# Mutational analysis of a minibinder against an HPA2-like acetyltransferase

The target was a histone acetyltransferase HPA2-like acetyltransferase from Bacilli.

Target sequence: MMIKPLETKSEILGKAYVHWKSWQEAYADLLPQEFLKKTYTLESCQDWAVRYPKNILIAVMDDKVVGFACYCSSSQEDLQGAGELYALYVLADYYDQKIGYQLMQAALEKLQSYETVTLWVLEGNARAVAFYEKVGFRFDGVKKTVNLGAERTEYRMIFKQKERENG

Starting binder sequence: MSVPYRLPDEQLEDFVKYIFEKNGIYTVPKKEIKYLIKEIKKQNYNLGAAELYLNEYIKKLQQ

Folding the sequences together gives this model.
Amino acid sequence: MMIKPLETKSEILGKAYVHWKSWQEAYADLLPQEFLKKTYTLESCQDWAVRYPKNILIAVMDDKVVGFACYCSSSQEDLQGAGELYALYVLADYYDQKIGYQLMQAALEKLQSYETVTLWVLEGNARAVAFYEKVGFRFDGVKKTVNLGAERTEYRMIFKQKERENG
Amino acid sequence: MSVPYRLPDEQLEDFVKYIFEKNGIYTVPKKEIKYLIKEIKKQNYNLGAAELYLNEYIKKLQQ
């Protein structure tokens, strides 16, 4: 199993498959089925992957892309100078192989110049919350209404990178 | 393990233009682009929801 930057056309198509499949798997019980069907086709995921390939790390197992993470600087006004994890997805068949953890650690390394890293998690996504808490993310009390086929709540979580003064 | 996939702000203008191009529209006034970005951010759309919103917006323009 290897974590690497997204590079080749084959890898781009593999990331698109993971995006499409994982969206269905992760949100089947949390979002309206009509929304899931209309908004996330394999073709749409392929178009997005081809057009926006930068700042993406992939997990490769047996020459197959099985997960990815998208990272960048945060543009949230109340978090000046923060990094952000904009996507983290792993195929459900691979959940118990620490792939999400390795992707997270690699993304945090890319974001190492930021003392604060943030992400949003959908209300009711208990698997994701448990994972982020185990990594060291904590809720900071900020929430946001989102429209994902119906109104839902997303909660912000924050991770503080290693303390430098108390080493 | 999932974070709802949104585009960073610096990619939103390109995304709006791209969806218009997919619908055969290659010139979009800057004011209209800014309006649509503001609406996407106001509604907090992820990638799929934003594309759906833009396609419906364009469909109404072509009626």
């Amino acid at each position: 199993m290897m974590i690497k930057p997204l590079e080749t056309k084959s890898e781009i198509l593999g990331k698109a498959y993971v995006h499409w499949k994982s969206w269905q798997e992760a949100y089947a019980d949390l979002l309206p089925q009509e929304f899931l069907k209309k908004t996330y086709t394999l073709e749409s995921c392929q178009d997005w992957a081809v057009r926006y390939p930068k700042n993406i790390l992939i997990a490769v197992m047996d020459d197959k892309v099985v997960g990815f993470a998208c990272y960048c600087s945060s543009s949230q006004e109340d978090l000046q100078g923060a990094g952000e994890l904009y996507a983290l997805y792993v195929l459900a068949d691979y959940y118990d192989q620490k792939i999400g953890y390795q992707l997270m650690q690699a993304a945090l390394e890319k974001l190492q110049s930021y003392e604060t890293v943030t992400l949003w998690v959908l209300e009711g996504n208990a698997r994701a919350v448990a994972f982020y808490e185990k990594v060291g993310f904590r809720f900071d009390g900020v929430k946001k209404t989102v429209n994902l086929g119906a109104e839902r709540t997303e909660y912000r979580m924050i991770f503080k990178q290693k303390e430098r003064e108390n080493g | 393990m999932s974070v709802p996939y949104r585009l960073p702000d610096e990619q939103l203008e390109d995304f709006v233009k791209y969806i218009f191009e997919k619908n055969g529209i290659y010139t979009v006034p800057k004011k209209e682009i800014k309006y649509l970005i503001k609406e996407i951010k106001k509604q907090n759309y992820n990638l799929g929801a934003a594309e759906l919103y833009l396609n419906e917006y364009i469909k109404k323009l072509q009626q």

All structures and effects on binding described here were computed predictions, and none was measured.

## 1. Positions 7, 14 and 47

With alanine in place of both Leu7 and Asp14, and methionine in place of Leu47, the binder's computed binding went down sharply. The leucines had touched target Tyr52 and Trp48, respectively, while Asp14 had formed a salt bridge with target Arg51 and a hydrogen bond with Tyr52. Removing these interactions may have been costly, but the variant could not be placed reliably, and no single mutation could be blamed.

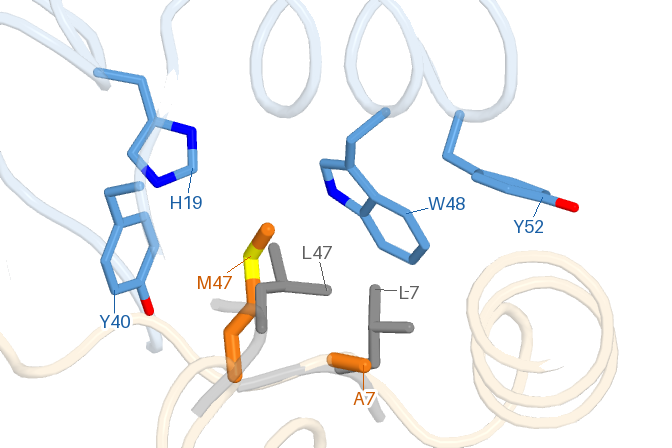
Methionine in place of Leu47 and alanine in place of Leu7, with old side chains gray, new ones orange, and target His19, Tyr40, Trp48 and Tyr52 blue. Here and below, any dashes link polar atoms that lie close in one sampled model; the discussion ignores those that don't recur across predictions.

## 2. Position 47

Tyrosine in place of Leu47 left the modelled interaction about as strong as before. The ring kept leucine's contact with target Trp48 and also reached Tyr52, but small losses elsewhere may have offset this. The starting design remained the incumbent, the best so far.

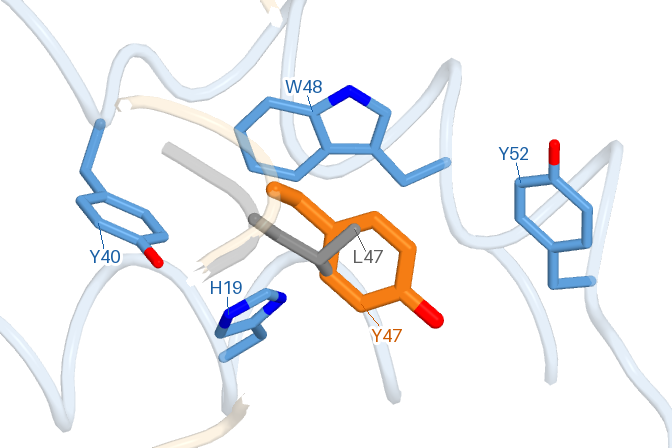
Tyrosine in place of Leu47, with target His19, Tyr40, Trp48 and Tyr52.

## 3. Position 10

Aspartate in place of Glu10 made no appreciable difference to computed binding. Glutamate had only grazed target Cys72, and aspartate just reached target Lys54, suggesting that the length of this peripheral acid mattered little.

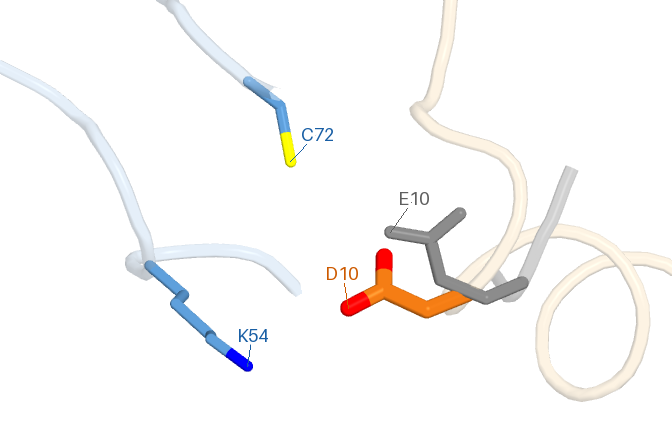
Aspartate in place of Glu10, with target Lys54 and Cys72.

## 4. Position 4

A variant with arginine in place of Pro4 was predicted to bind about as tightly as the incumbent. Arginine retained proline's contact with target Glu154 and added a salt bridge to it. It also approached the like charge of target Lys144, so attraction and repulsion may have cancelled.

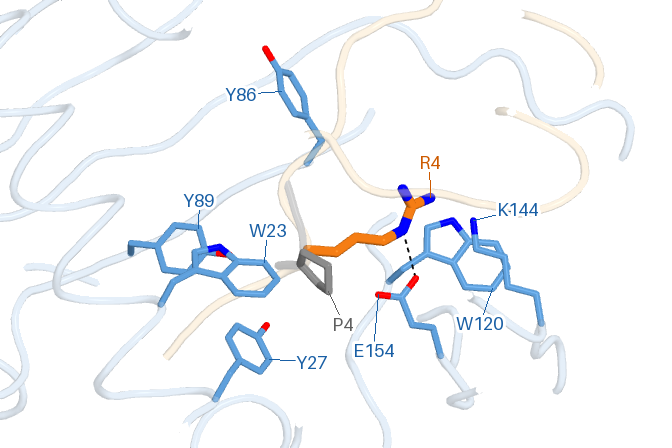
Arginine in place of Pro4, with target residues including Trp120, Lys144 and Glu154.

## 5. Position 11

With glutamate in place of Gln11, the modelled interaction got stronger, and this variant became the incumbent. Both side chains lay against target Tyr52, so the contacts did not explain the gain. Glutamate adds negative charge with little change in shape, which may have suited a site near target Lys54.

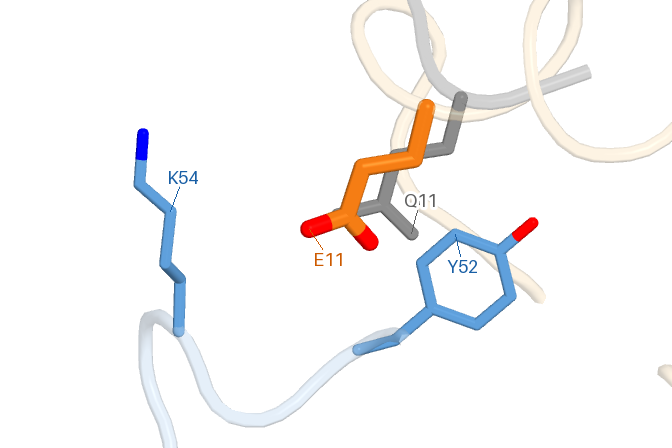
Glutamate in place of Gln11, with target Tyr52 and Lys54.

## 6. Positions 18, 42 and 46

Leucine in place of Tyr18, tyrosine in place of Lys42 and valine in place of Asn46 together sent computed binding far down. Tyr18 had rested against target Arg51, Lys42 had skimmed target Lys144, and Asn46 had touched target Trp23 and hydrogen-bonded to target Tyr40. Valine's side chain cannot form such a bond, but with combined mutations and no dependable model of the complex, the cause stayed uncertain.

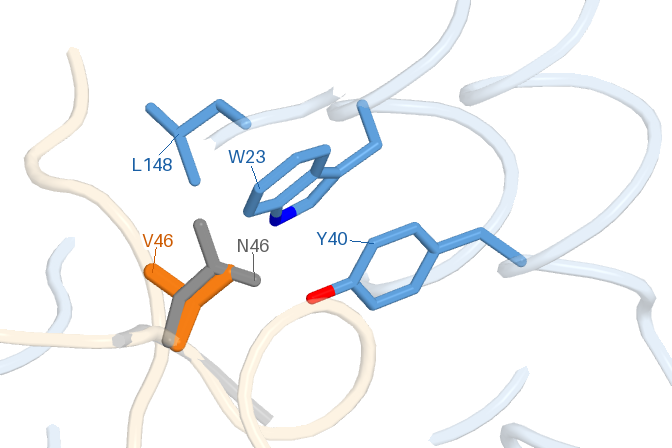
Valine in place of Asn46, with target Trp23, Tyr40 and Leu148.

## 7. Position 55

Phenylalanine in place of Asn55 gave a variant predicted to bind much more weakly. Neither residue touched the target consistently, leaving no local explanation. Distant contacts shifted, including the loss of that between binder Leu7 and target Tyr52, so the effect may have been indirect.

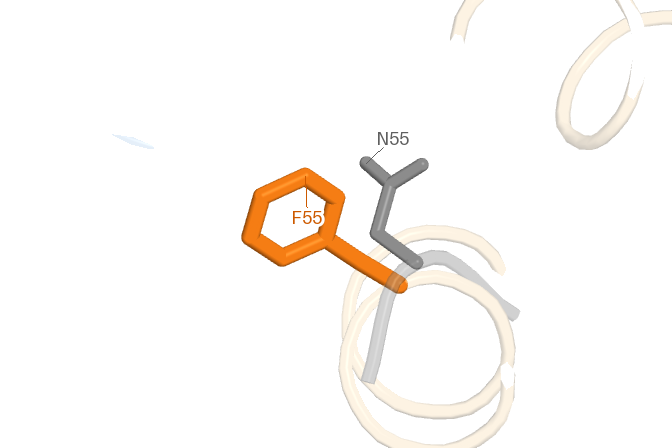
Phenylalanine in place of Asn55, with no target residue near enough to draw.

## 8. Position 15

The modelled interaction got much weaker with isoleucine in place of Phe15. Phenylalanine had lain against target Tyr52 and hydrogen-bonded to it through the backbone, whereas the variant had no reliable placement. In this incumbent, a shorter, branched side chain was apparently a poor substitute for the flat ring.

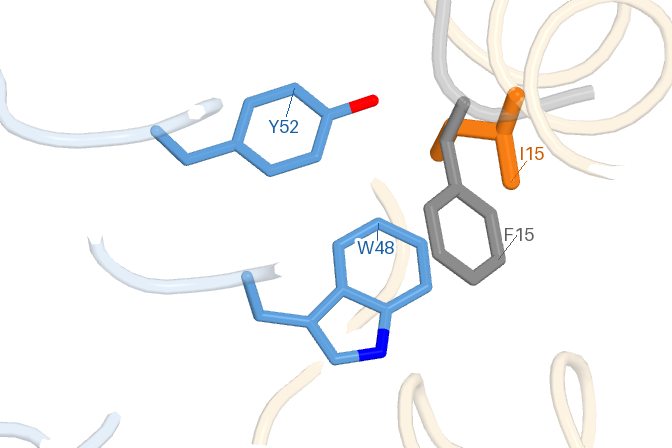
Isoleucine in place of Phe15, with target Trp48 and Tyr52.

## 9. Position 15

With leucine in place of Phe15, computed binding went down, though less steeply than with isoleucine. Leucine preserved both the contact and the backbone hydrogen bond with target Tyr52. It generally suits helices better than isoleucine, which could explain the milder loss, but may still have fitted this aromatic surface less well than phenylalanine.

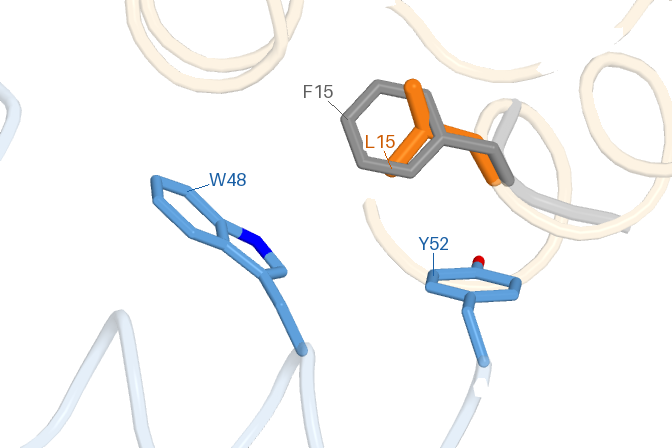
Leucine in place of Phe15, with target Trp48 and Tyr52.

## 10. Position 2

The variant carrying tyrosine in place of Ser2 was predicted to bind more weakly. Tyrosine still touched target Tyr27 and Tyr89 and gained a backbone hydrogen bond with target Leu88, but serine's hydrogen bonds to target Tyr27 and Asn125 disappeared. Binder Met1 also lost contact with target Leu88, suggesting that the bulky ring disturbed the N-terminal loop.

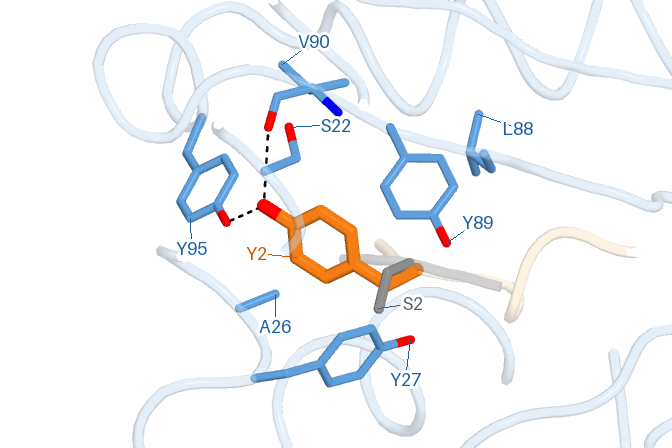
Tyrosine in place of Ser2, with target residues including Tyr27, Leu88 and Tyr89.

## 11. Positions 6, 42 and 45

Valine in place of Arg6, glutamine in place of Lys42 and histidine in place of Tyr45 weakened the modelled interaction. Valine kept arginine's contact with target Tyr86 but could not replace its salt bridge to target Glu84. Binder positions 42 and 45 only brushed the target before and after, making the lost charge pair a plausible cause, although no variant isolated it.

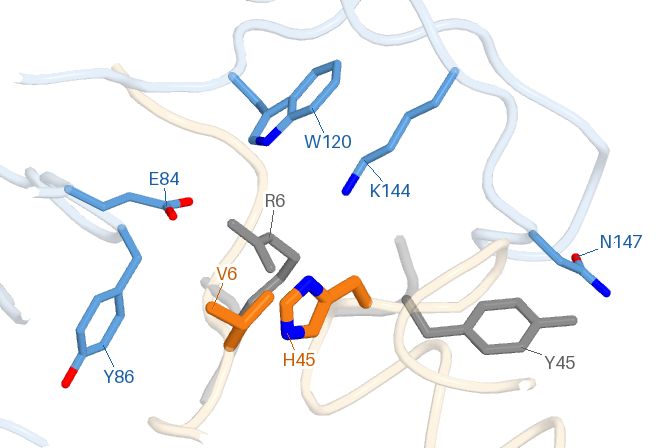
Valine in place of Arg6 and histidine in place of Tyr45, with target residues including Glu84, Tyr86 and Lys144.

## 12. Position 11

Computed binding went down with asparagine in place of Glu11. Contact with target Tyr52 persisted, while others shifted elsewhere. Since glutamine and asparagine both fared worse than glutamate, a preference for negative charge was a reasonable inference.

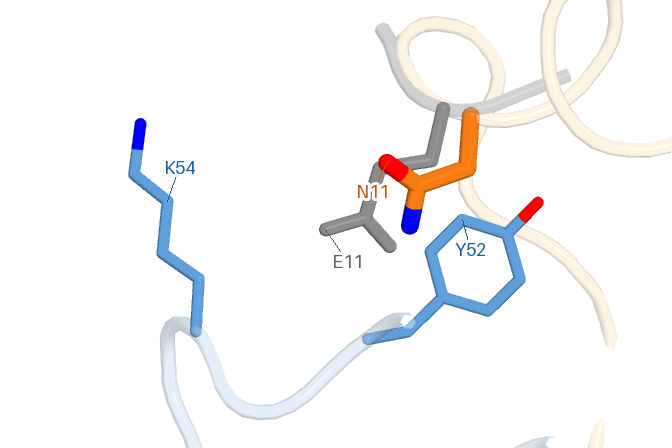
Asparagine in place of Glu11, with target Tyr52 and Lys54.

## 13. Positions 10, 15 and 42

With isoleucine in place of Glu10, tryptophan in place of Phe15 and alanine in place of Lys42, the binder was predicted to bind far more weakly. Tryptophan kept the interactions with target Tyr52 and reached Trp48, while the other mutated positions lost their marginal contacts. Binder Ser2 also lost its hydrogen bond to target Asn125. The larger ring may have shifted the binder, but its effect could not be separated from the removal of the charges.

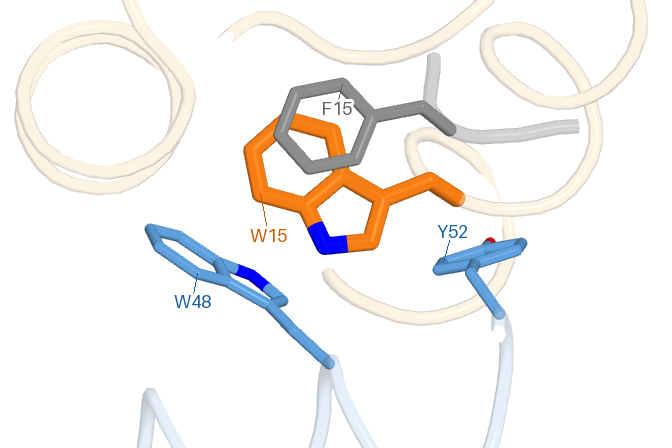
Tryptophan in place of Phe15, with target Trp48 and Tyr52.

## 14. Positions 51, 53 and 55

Methionine in place of Glu51, with phenylalanine in place of both Tyr53 and Asn55, made computed binding go up. All three mutations joined Glu11 in the new incumbent.

Glu51 had hydrogen-bonded to target Trp48, whereas methionine settled against target Phe35, Thr39 and Tyr40. Binder Phe55 now met target Glu34 and Phe35, while position 53 still made no lasting contact. The third helix thus appeared to gain a nonpolar face suited to this partly aromatic patch. Elsewhere, binder Val3 gained a backbone hydrogen bond with target Leu88, and Ser2 lost its bonds to target Tyr27 and Asn125. Because Phe55 alone had been very unfavorable, its effect probably depended on its neighbors, and no single mutation could be credited.

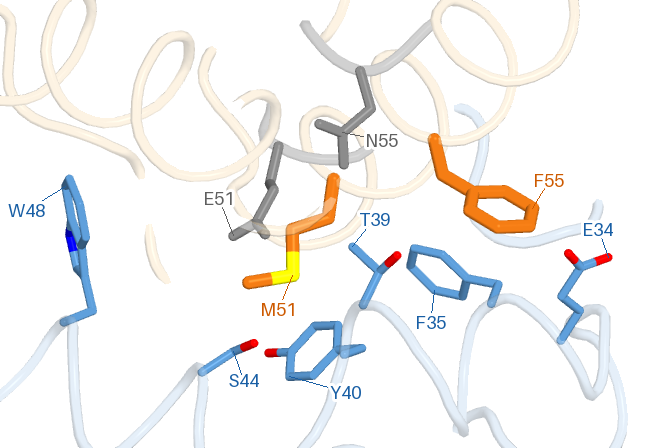
Methionine in place of Glu51 and phenylalanine in place of Asn55, with target residues including Glu34, Phe35, Thr39 and Tyr40.

## 15. Positions 9, 15 and 47

Glutamate in place of Asp9, isoleucine in place of Phe15 and phenylalanine in place of Leu47 left computed binding essentially level. Position 9 lost its hydrogen bond to target Ser75, while position 47 extended its reach from target Tyr40 to His19 and Trp48. In this incumbent, Phe15 lay against target Trp48 rather than Tyr52, and isoleucine kept that contact, which may explain why a previously damaging mutation was tolerated.

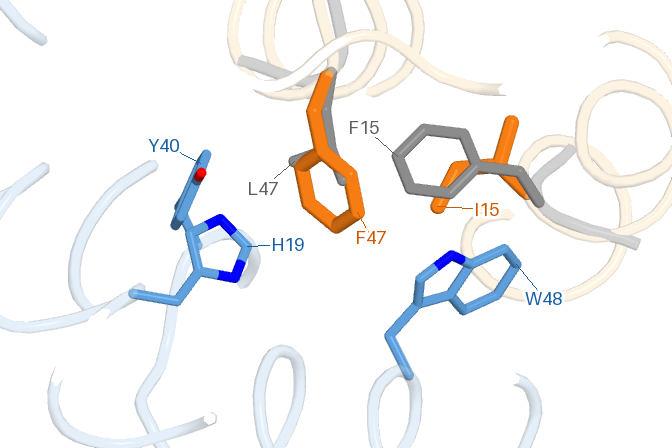
Phenylalanine in place of Leu47 and isoleucine in place of Phe15, with target His19, Tyr40 and Trp48.

## 16. Positions 9, 15 and 30

A variant with glutamate in place of both Asp9 and Lys30, and isoleucine in place of Phe15, was predicted to bind much like the incumbent. The hydrogen bond to target Ser75 was again lost, isoleucine again met target Trp48, and neither residue at position 30 engaged the target consistently. Tolerance of Ile15 therefore did not require phenylalanine at binder position 47.

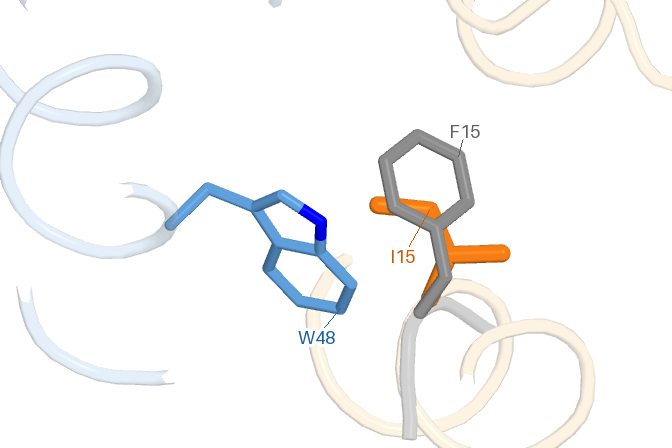
Isoleucine in place of Phe15, with target Trp48.

## 17. Position 5

With valine in place of Tyr5, the modelled interaction got weaker. Valine still touched target His19 and Ala87, but lost tyrosine's contact with target Tyr86 and its backbone hydrogen bond to target Tyr89. Nearby binder Val3 also lost contacts, suggesting that the large ring helped to seat the surrounding loop.

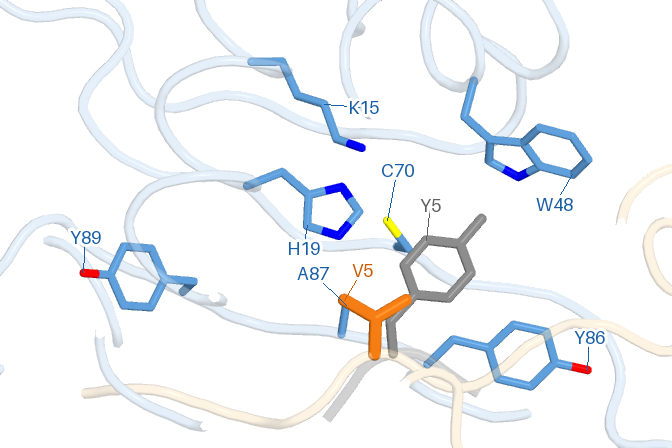
Valine in place of Tyr5, with target residues including His19, Tyr86, Ala87 and Tyr89.

## 18. Position 55

Computed binding held steady with tyrosine in place of Phe55. Both rings rested against target Glu34 and Phe35, so the added hydroxyl seemed neither to help nor to obstruct.

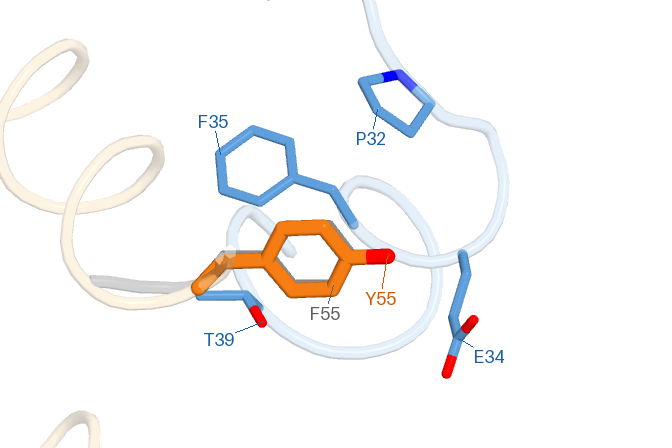
Tyrosine in place of Phe55, with target Pro32, Glu34, Phe35 and Thr39.

## 19. Position 47

Phenylalanine in place of Leu47 left the strength of the modelled interaction about the same, and the incumbent was retained. The ring kept leucine's contact with target Tyr40 and added His19 and Trp48. As with tyrosine earlier, broader contact here brought no predicted advantage.

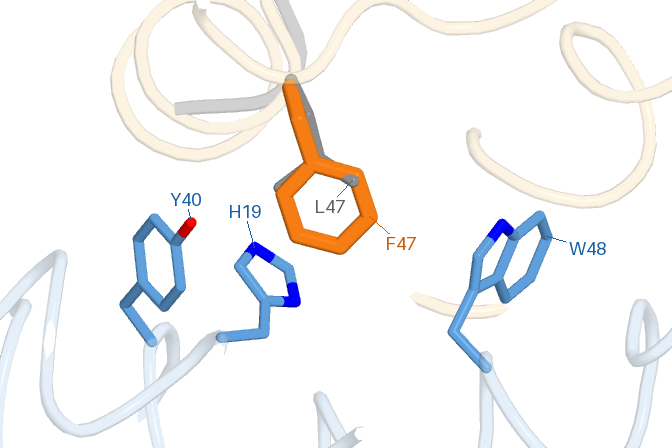
Phenylalanine in place of Leu47, with target His19, Tyr40 and Trp48.

## The resulting design and the target's preferences

The best design was variant 14, which was predicted to bind far more tightly than the starting binder. It carried glutamate in place of Gln11, methionine in place of Glu51, and phenylalanine in place of both Tyr53 and Asn55.

Final binder sequence: MSVPYRLPDEELEDFVKYIFEKNGIYTVPKKEIKYLIKEIKKQNYNLGAAMLFLFEYIKKLQQ

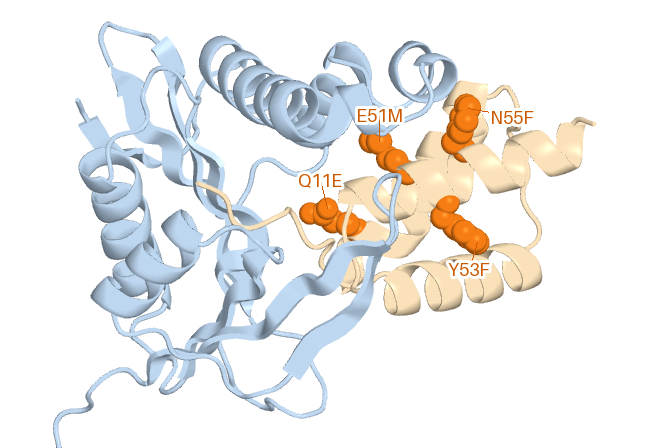
The whole final complex, with the target pale blue, the binder pale orange, and side chains that differ from the start as orange spheres.

The predictions favored an N-terminal binder loop lying along the target strand from Glu84 to Tyr89. Binder Met1 and Val3 supplied nonpolar contacts there, although neither was varied. A small polar residue was preferred to tyrosine at position 2, and an aromatic ring to valine at position 5. Arginine at position 6, paired with target Glu84, also appeared worth keeping, on the evidence of a combined variant.

In the first helix, binder Glu11, Asp14, Phe15 and Tyr18 gathered around target Trp48 and Tyr52. Glutamate was favored over the neutral amides at position 11. Phenylalanine was the most dependable choice at position 15, with isoleucine tolerated only in combinations tested after the third helix had changed. Combined variants that removed Asp14 or Tyr18 were predicted to bind far more weakly.

In the third helix, the predictions favored Met51, Phe53 and Phe55 as a set, with methionine and the ring at position 55 covering the patch around target Phe35. Tyrosine served about equally at position 55, and leucine sufficed at position 47. Extra contacts or an extra salt bridge did not by themselves raise computed binding. The predictions argued against enlarging binder Ser2, shrinking Tyr5, neutralizing Glu11, or introducing Phe55 without its accompanying mutations.